The target was a UDP-glycosyltransferase 87A2-like protein from fabids, possibly a single domain of it: MNVTRLGNGVCHVVAMPYPGRGHVNPMINFCKILVSKTPNDILITFVVTEEWLGYIGADPKPDAIRFATIPNVVPSERQRAADFPSFYEAVMMKMEAPFERLLDLLEPPPTVIIGCVELRWPIALANRRTIPVKAFWTMSASFCSMLHHL

The starting design was a minibinder of 67 residues: MIKYADVIFKIRYKGKTKYLSYIVLAEQAEEFIKKVLAKKKKLKGEEVLSIKVIDLDGVPLLELEFN

Folding the sequences together gives this model.
Amino acid sequence: MNVTRLGNGVCHVVAMPYPGRGHVNPMINFCKILVSKTPNDILITFVVTEEWLGYIGADPKPDAIRFATIPNVVPSERQRAADFPSFYEAVMMKMEAPFERLLDLLEPPPTVIIGCVELRWPIALANRRTIPVKAFWTMSASFCSMLHHL
Amino acid sequence: MIKYADVIFKIRYKGKTKYLSYIVLAEQAEEFIKKVLAKKKKLKGEEVLSIKVIDLDGVPLLELEFN
């Protein structure tokens, strides 16, 4: 990972996972590894829904990782299993605006955005704002298979 | 130990050079590259010039050039 330093030597990473255990957990783990390699040079804002913040709970994490929330604009995880296409549509259509408003409020400004490959809007948003962006990919065959079987 | 890598595609699109960066598990980098290249087998205006795989410490793990 190329860590771009701010003028004061701190890189502000904004991480935006696709909402789900198969994406949130691996990305949190990646962020912890990244901090362990550069503990004084990085700040991570890990963005989740209010529901997912509740699932993550108060488990210990490095001080360099902070959570930020966006409103529960997508169906709950329980409703996801009942109607996945509606859940997926809400993720693609309703999360970008709250995420963009959050970005506008962050201090320091983001140095880099890391978004799951499944989310097109964090990458597109980063490109429009000329913010460096990296796509986070996991071999989540179940997610891809689910889309092909809809 | 879980290890991540940065997979960087250097591409040419309409005369301009662009870089696309992906974070993947190091052990999955080759499979990821194969999937991307298979989907871009006939790129519409995009040409993959090179691929680099770099671990989080900056050590190159793989370099591919397309001449």

The site combined a target helix bearing F30, I33 and K37 with a strand running from V133 to W137 and the loop beyond it. The binder's second strand paired with that target strand through backbone hydrogen bonds, while its first strand faced the target helix and its own helix lay against target W137 and M139. All structures and binding effects described here were computed from modelled interfaces, and none was measured.

The first step made three swaps in the binder: I to P at position 2, S to V at 21 and K to M at 35. I2 had grazed target N29 and I33, S21 had hydrogen-bonded to target K134, and K35 had no steady partner. The variant was predicted to associate more readily and became the working design. P2, V21 and M35 rested against target I33, K134 and W137, respectively. Added nonpolar contact probably helped, though no single swap could be credited.

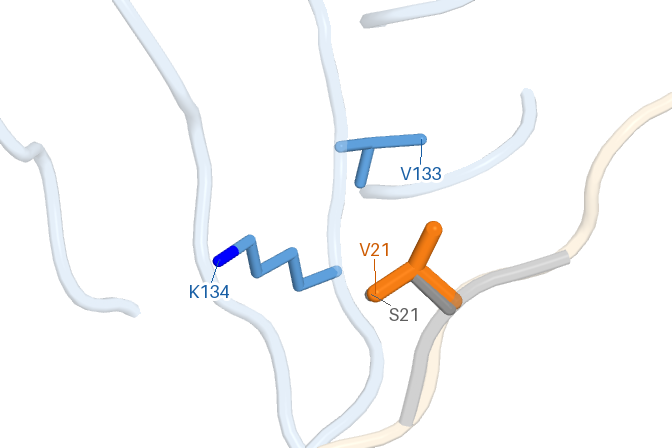
S to V at position 21 beside target V133 and K134, with the old side chain gray, the new one orange and target residues blue. Only one of the repeated predictions is pictured each time, with dashes for its possible hydrogen bonds; the description keeps to bonds found in a majority of the models.

Next came Y to E at position 4, where the tyrosine lay against target F30, I33 and F136. Once glutamate was introduced, the predicted interaction weakened sharply, and the swap was dropped. No reliable binding arrangement emerged, plausibly because a carboxylate is costly to bury among hydrophobic side chains.

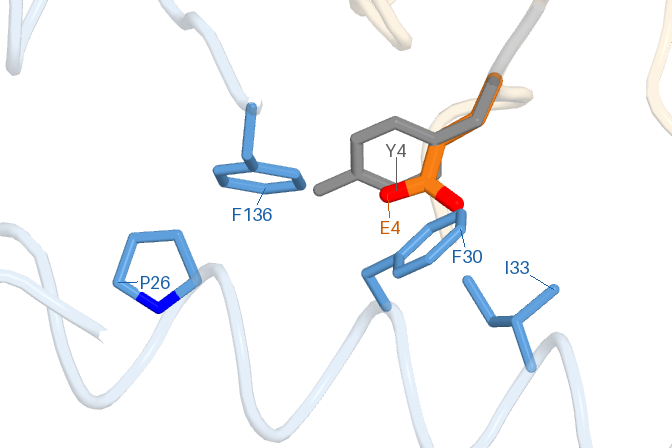
Y to E at position 4, overlaid on the earlier pose, with target P26, F30, I33 and F136.

V to D at position 21 replaced a valine that leaned on target K134. Modelled binding held about steady, and valine stayed. Aspartate formed a salt bridge with K134 and kept the backbone hydrogen bond to target A135. The charge pair may only have repaid the cost of shedding water.

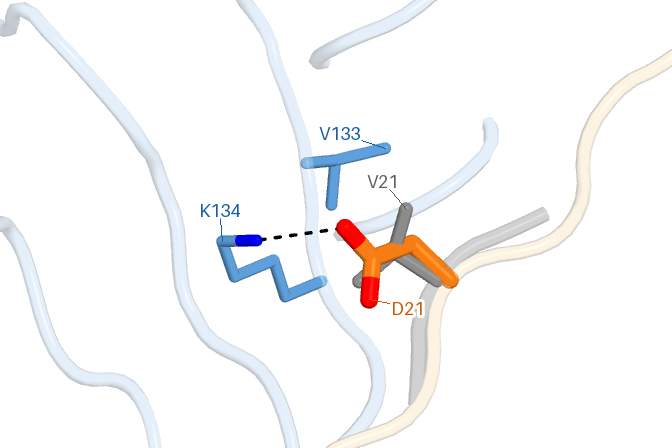
V to D at position 21, with target V133 and K134.

G to Q at position 58 altered a loop residue with no lasting target contact. The model estimated that binding was greatly diminished, so glycine remained. The variant could not be placed with confidence, perhaps because the loop needed a backbone shape that glycine adopts most easily.

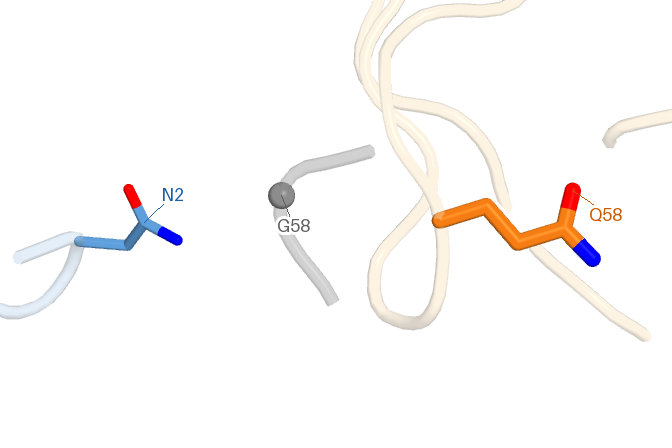
G to Q at position 58, overlaid on the earlier pose, with target N2.

In the binder's helix, Q to Y at position 28 changed a residue touching target W137 and M139. The variant was predicted to associate about as readily as the working design and was set aside. Tyrosine touched only M139, which binder E31 no longer reached, so the larger ring apparently added no useful packing.

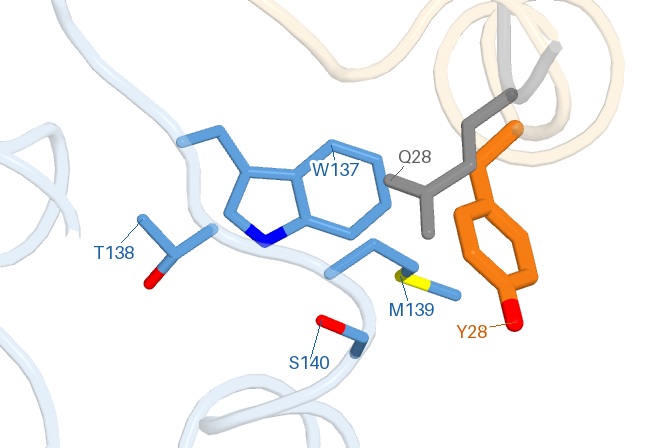
Q to Y at position 28, with target W137, T138, M139 and S140.

The following step combined Y to F at position 22, K to I at 40 and L to E at 49. Of these, only Y22 had steadily engaged the target, at V117 and A135. With all three introduced, the predicted interaction was little altered, and none was kept. F22 retained A135, I40 reached target L150, and E49 found no partner. Binder K39 and L43 gained contacts with target F143 and L150, while E31 lost target M139. Gains and losses may have cancelled.

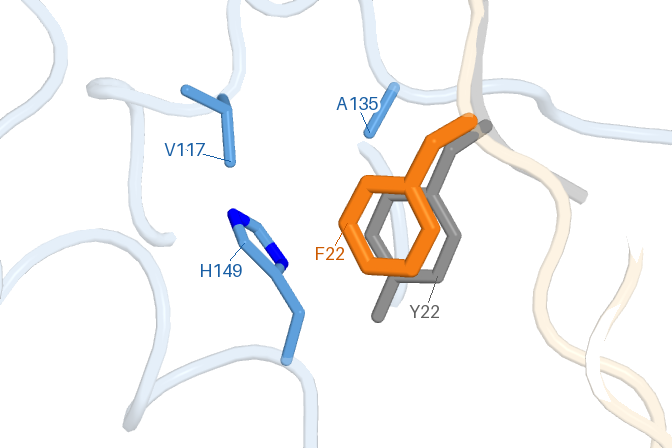
Y to F at position 22, with target V117, A135 and H149.

I to H at position 23 came with F to M at 32 and K to Q at 39. I23 had nestled among target F30, I114, K134 and F136, its backbone bonded to A135 and W137. Binder F32 had met target W137, and K39 had no steady contact. Modelled binding dropped steeply, and the set was discarded. No dependable complex was found. A polar histidine in a hydrophobic pocket was a likely cause, although the other swaps could have contributed.

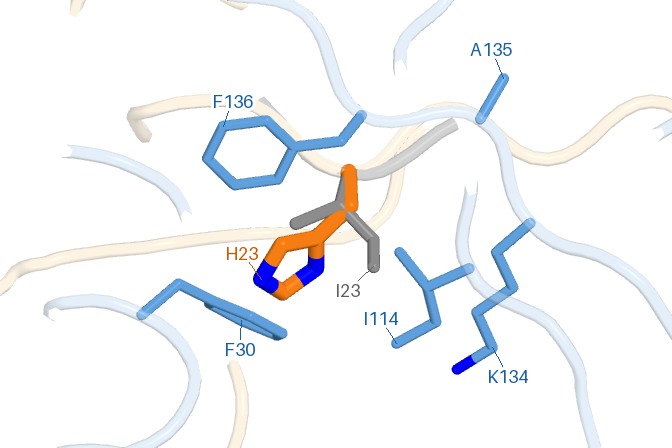
I to H at position 23, overlaid on the earlier pose, with target F30, I114, K134, A135 and F136.

Y to F at position 22 was then made alone, removing the hydroxyl from the ring beside target V117 and A135. The model estimated essentially no change in binding, and tyrosine stayed. Phenylalanine kept both contacts and added target L150, whose backbone also bonded to binder K40. The ring seemed sufficient in this setting.

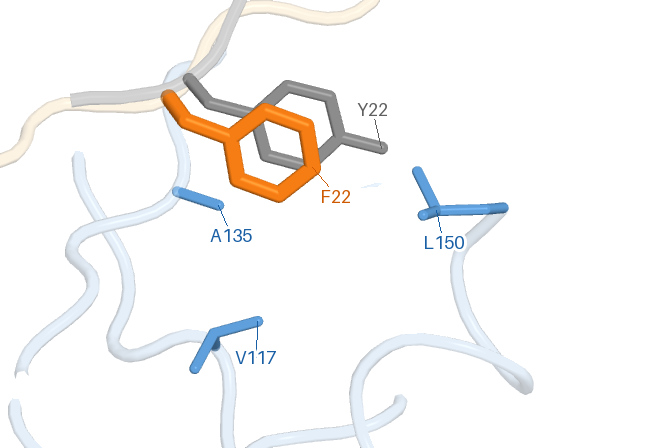
Y to F at position 22, with target V117, A135 and L150.

G to A at position 58 added just a methyl group to the loop glycine, which had no target partner. The variant was predicted to associate far less readily and was rejected. Alanine made no steady contact either, but the binder shifted on the target. Together with the glutamine result, this suggested a constraint on loop geometry.

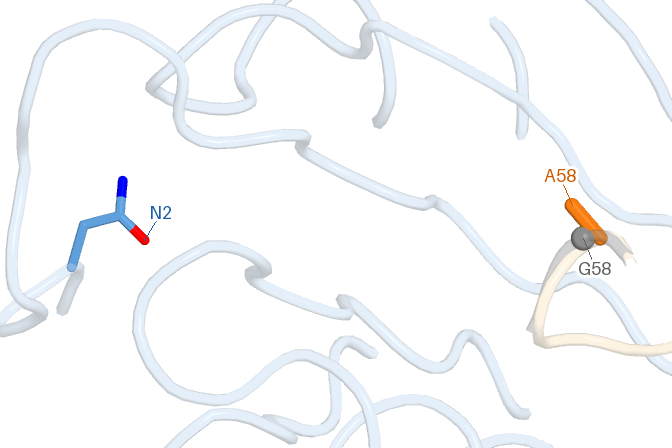
G to A at position 58, with target N2.

V to R at position 24 exchanged a compact side chain on target W137 for a long, charged one. Once arginine was in place, the predicted interaction weakened greatly, so valine was retained. R24 still touched W137 and bonded to the backbone of target M139, but the binder moved: its Q28 and M35 lost W137, and its E31 lost M139. Accommodating arginine apparently disturbed the surrounding packing.

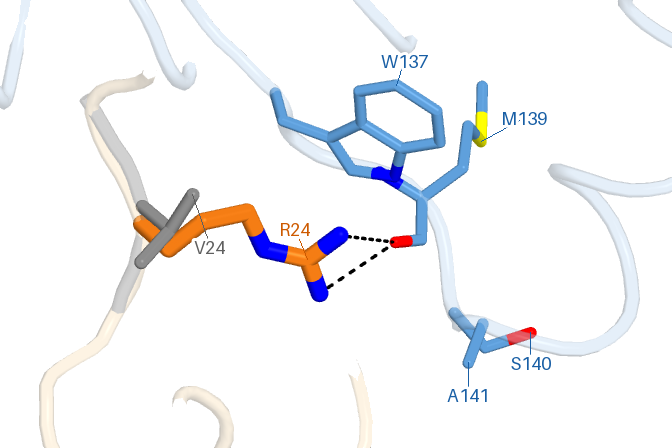
V to R at position 24, with target W137, M139, S140 and A141.

P to I at position 2 restored the starting residue where proline touched target I33. Binding held roughly steady in the model, and proline stayed. Isoleucine also met I33, suggesting that the first step's gain owed more to position 21, position 35 or both.

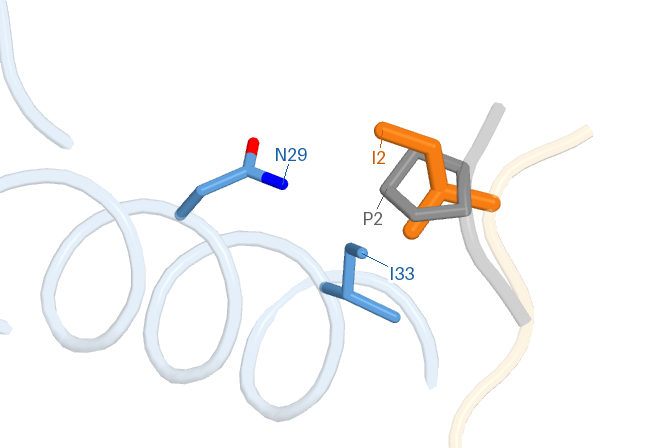
P to I at position 2, with target N29 and I33.

K to E at position 39 reversed the charge of a helix residue without a steady target contact. The model estimated that this boosted binding, and the variant became the working design. E39 settled against target L147. Glutamate may have suited the nearby target loop better, though that contact alone did not explain a preference for negative charge.

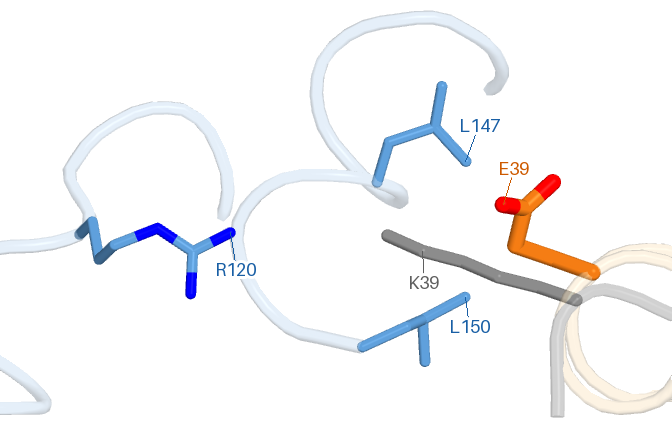
K to E at position 39, with target R120, L147 and L150.

I to M at position 23 changed only the residue lodged among target F30, I114, K134 and F136. The variant was predicted to associate much less readily, and isoleucine remained. Its placement on the target was uncertain. Since methionine is also hydrophobic, the pocket probably depended on isoleucine's branched shape and its preference for strands.

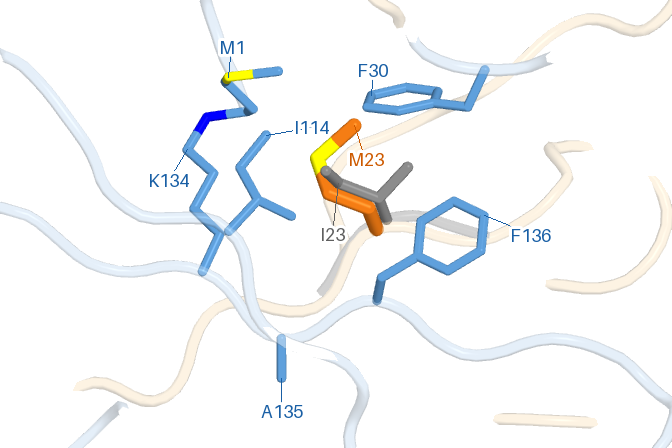
I to M at position 23, with target M1, F30, I114, K134, A135 and F136.

Another step joined Y to T at position 22, V to F at 36 and K to W at 40. Y22 had touched target V117 and A135, V36 had touched target M146, and K40 had no regular partner. With these introduced, the predicted interaction weakened severely, and all were dropped. The model gave no trustworthy arrangement. The bulky new rings may have crowded the target loop, but their effects could not be separated from the loss of tyrosine.

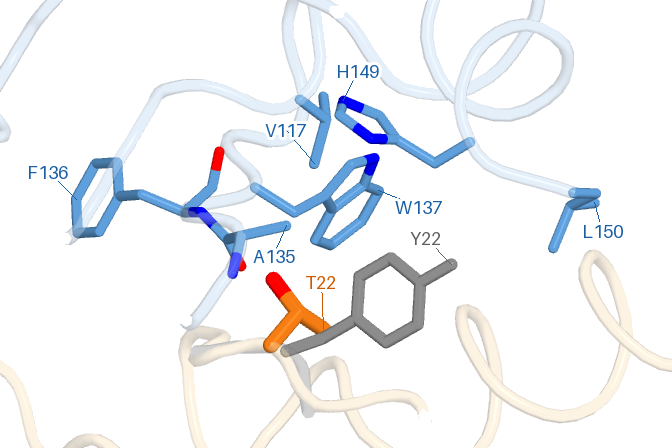
Y to T at position 22, overlaid on the earlier pose, with target V117, A135, F136, W137, H149 and L150.

V to S at position 21 was tried with K to I at 40 and D to E at 57. V21 had rested on target K134, K40 had lacked a steady contact, and D57 had formed a salt bridge with target K37. Modelled binding fell, leaving the working design unchanged. S21 traded packing for a hydrogen bond to K134, I40 grazed target L147, and E57 lay along K37 with the bridge intact. Lost packing at 21 was one possible cause.

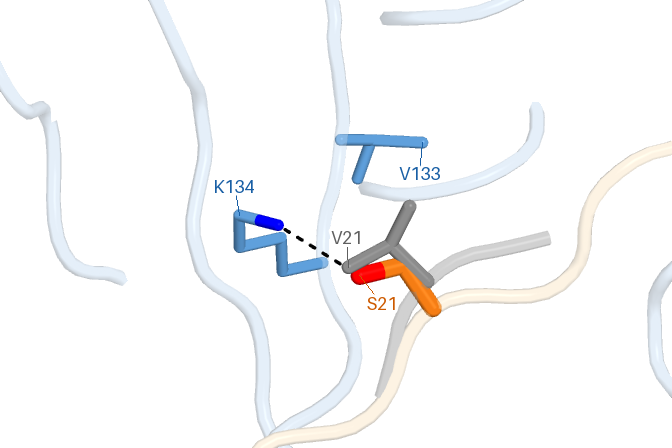
V to S at position 21, with target V133 and K134.

E to V at position 46 changed a loop residue that only brushed target L150. The model estimated stronger binding, and the swap was carried forward. Valine likewise scarcely reached L150, but binder I11 and L20 now met it, and L20 also met target H149, while Y22 lost target V117. The benefit seemed indirect: removing a charge may have let the end of the target chain settle onto a more hydrophobic surface.

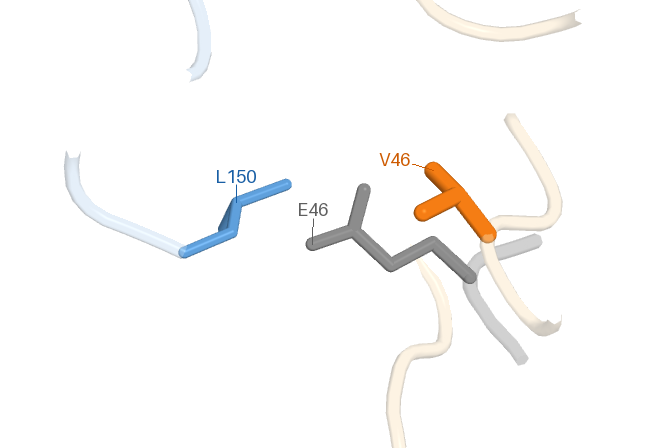
E to V at position 46, with target L150.

Y to F at position 4, Y to T at 22 and E to K at 31 followed together. Y4 lay against target F30, I33 and F136, and E31 skimmed target M139. Y22 by now touched target A135 and M146, hydrogen-bonding to H149 and the M146 backbone. The variant was predicted to associate less readily and was not kept. F4 preserved its packing and K31 met M139, while T22 touched target A135, F136 and W137 without tyrosine's hydrogen bonds. Binder K18 gained a bond to the target L150 backbone, but L20 lost target H149 and M35 lost target S142. A looser hold on the target loop may have contributed.

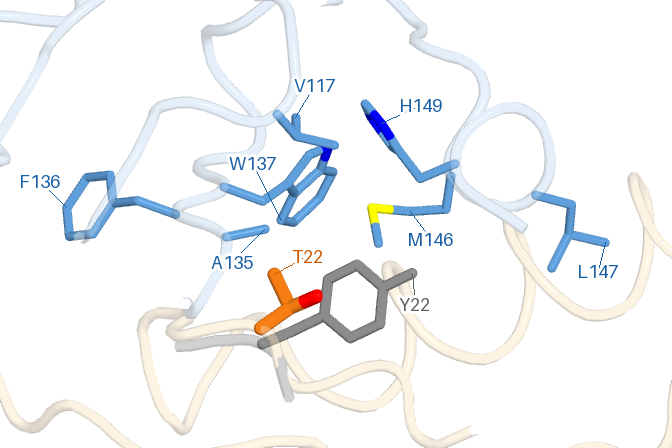
Y to T at position 22, with target V117, A135, F136, W137, M146, L147 and H149.

Y to F at position 4 was then isolated, removing the hydroxyl from the ring against target F30, I33 and F136. Once it was introduced, the predicted interaction weakened, so tyrosine stayed. Phenylalanine touched the same residues, leaving the loss unexplained by contacts. Y4 had hydrogen-bonded to the target P26 backbone in the starting design, hinting at a role for the hydroxyl, but that bond was not seen in the working design.

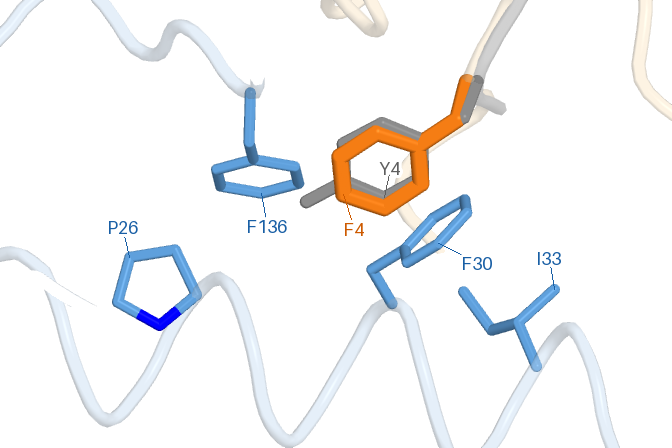
Y to F at position 4, with target P26, F30, I33 and F136.

V to S at position 36 replaced a helix residue seated against target M146 and L147. Binding dropped in the model, and valine was retained. Serine only grazed target F143 and M146. Binder Y22 and E39 lost their bonds to the backbone of target M146 and L147, respectively, and M35 lost target S142. Valine's nonpolar bulk probably helped position the target loop for these neighbours.

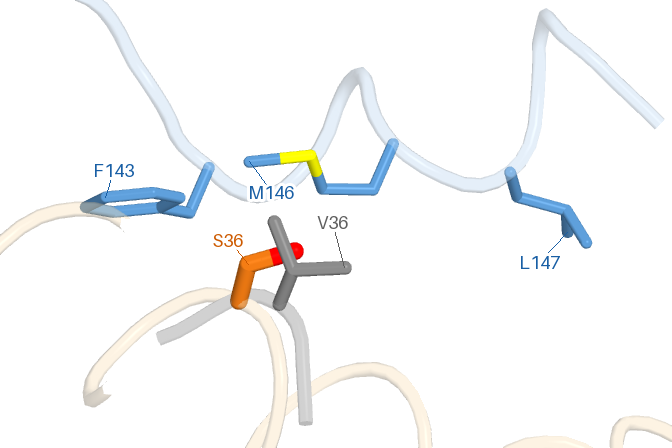
V to S at position 36, with target F143, M146 and L147.

The best design of the series carried P2, V21, M35, E39 and V46. It had a confidently modelled interface and was predicted to bind far better than the start.

Its sequence was: MPKYADVIFKIRYKGKTKYLVYIVLAEQAEEFIKMVLAEKKKLKGVEVLSIKVIDLDGVPLLELEFN

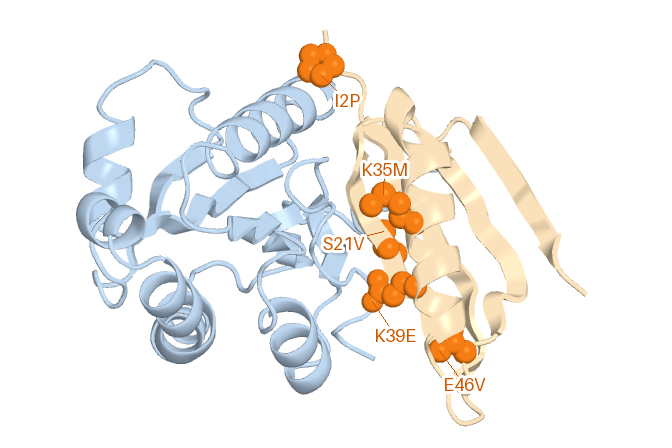
The whole final complex, with the target pale blue, the binder pale orange and side chains that differ from the start as orange spheres.

The predictions favored a binder whose strand paired with target A135 and W137, flanked by closely fitted hydrophobic side chains. On one side, isoleucine at 23 and tyrosine at 4 covered the patch around target F30 and F136. On the other, binder V24, F32 and M35 gathered around target W137. The target loop was best held by valine at 36, glutamate at 39 and a nonpolar residue at 46, with Y22 supplying a ring and hydrogen bonds. In the final complex, E39 hydrogen-bonded to target S145 and the backbone of M146 and L147, while binder D6 and D57 formed salt bridges with target K134 and K37.

Binder positions 2 and 28 tolerated the alternatives tried, and 21 accepted aspartate as well as valine. The predictions disfavored a charge at 4 or 24, serine at 36, and either replacement for glycine at 58, despite its lack of target contact. They also argued against two seemingly conservative swaps, methionine at 23 and phenylalanine at 4.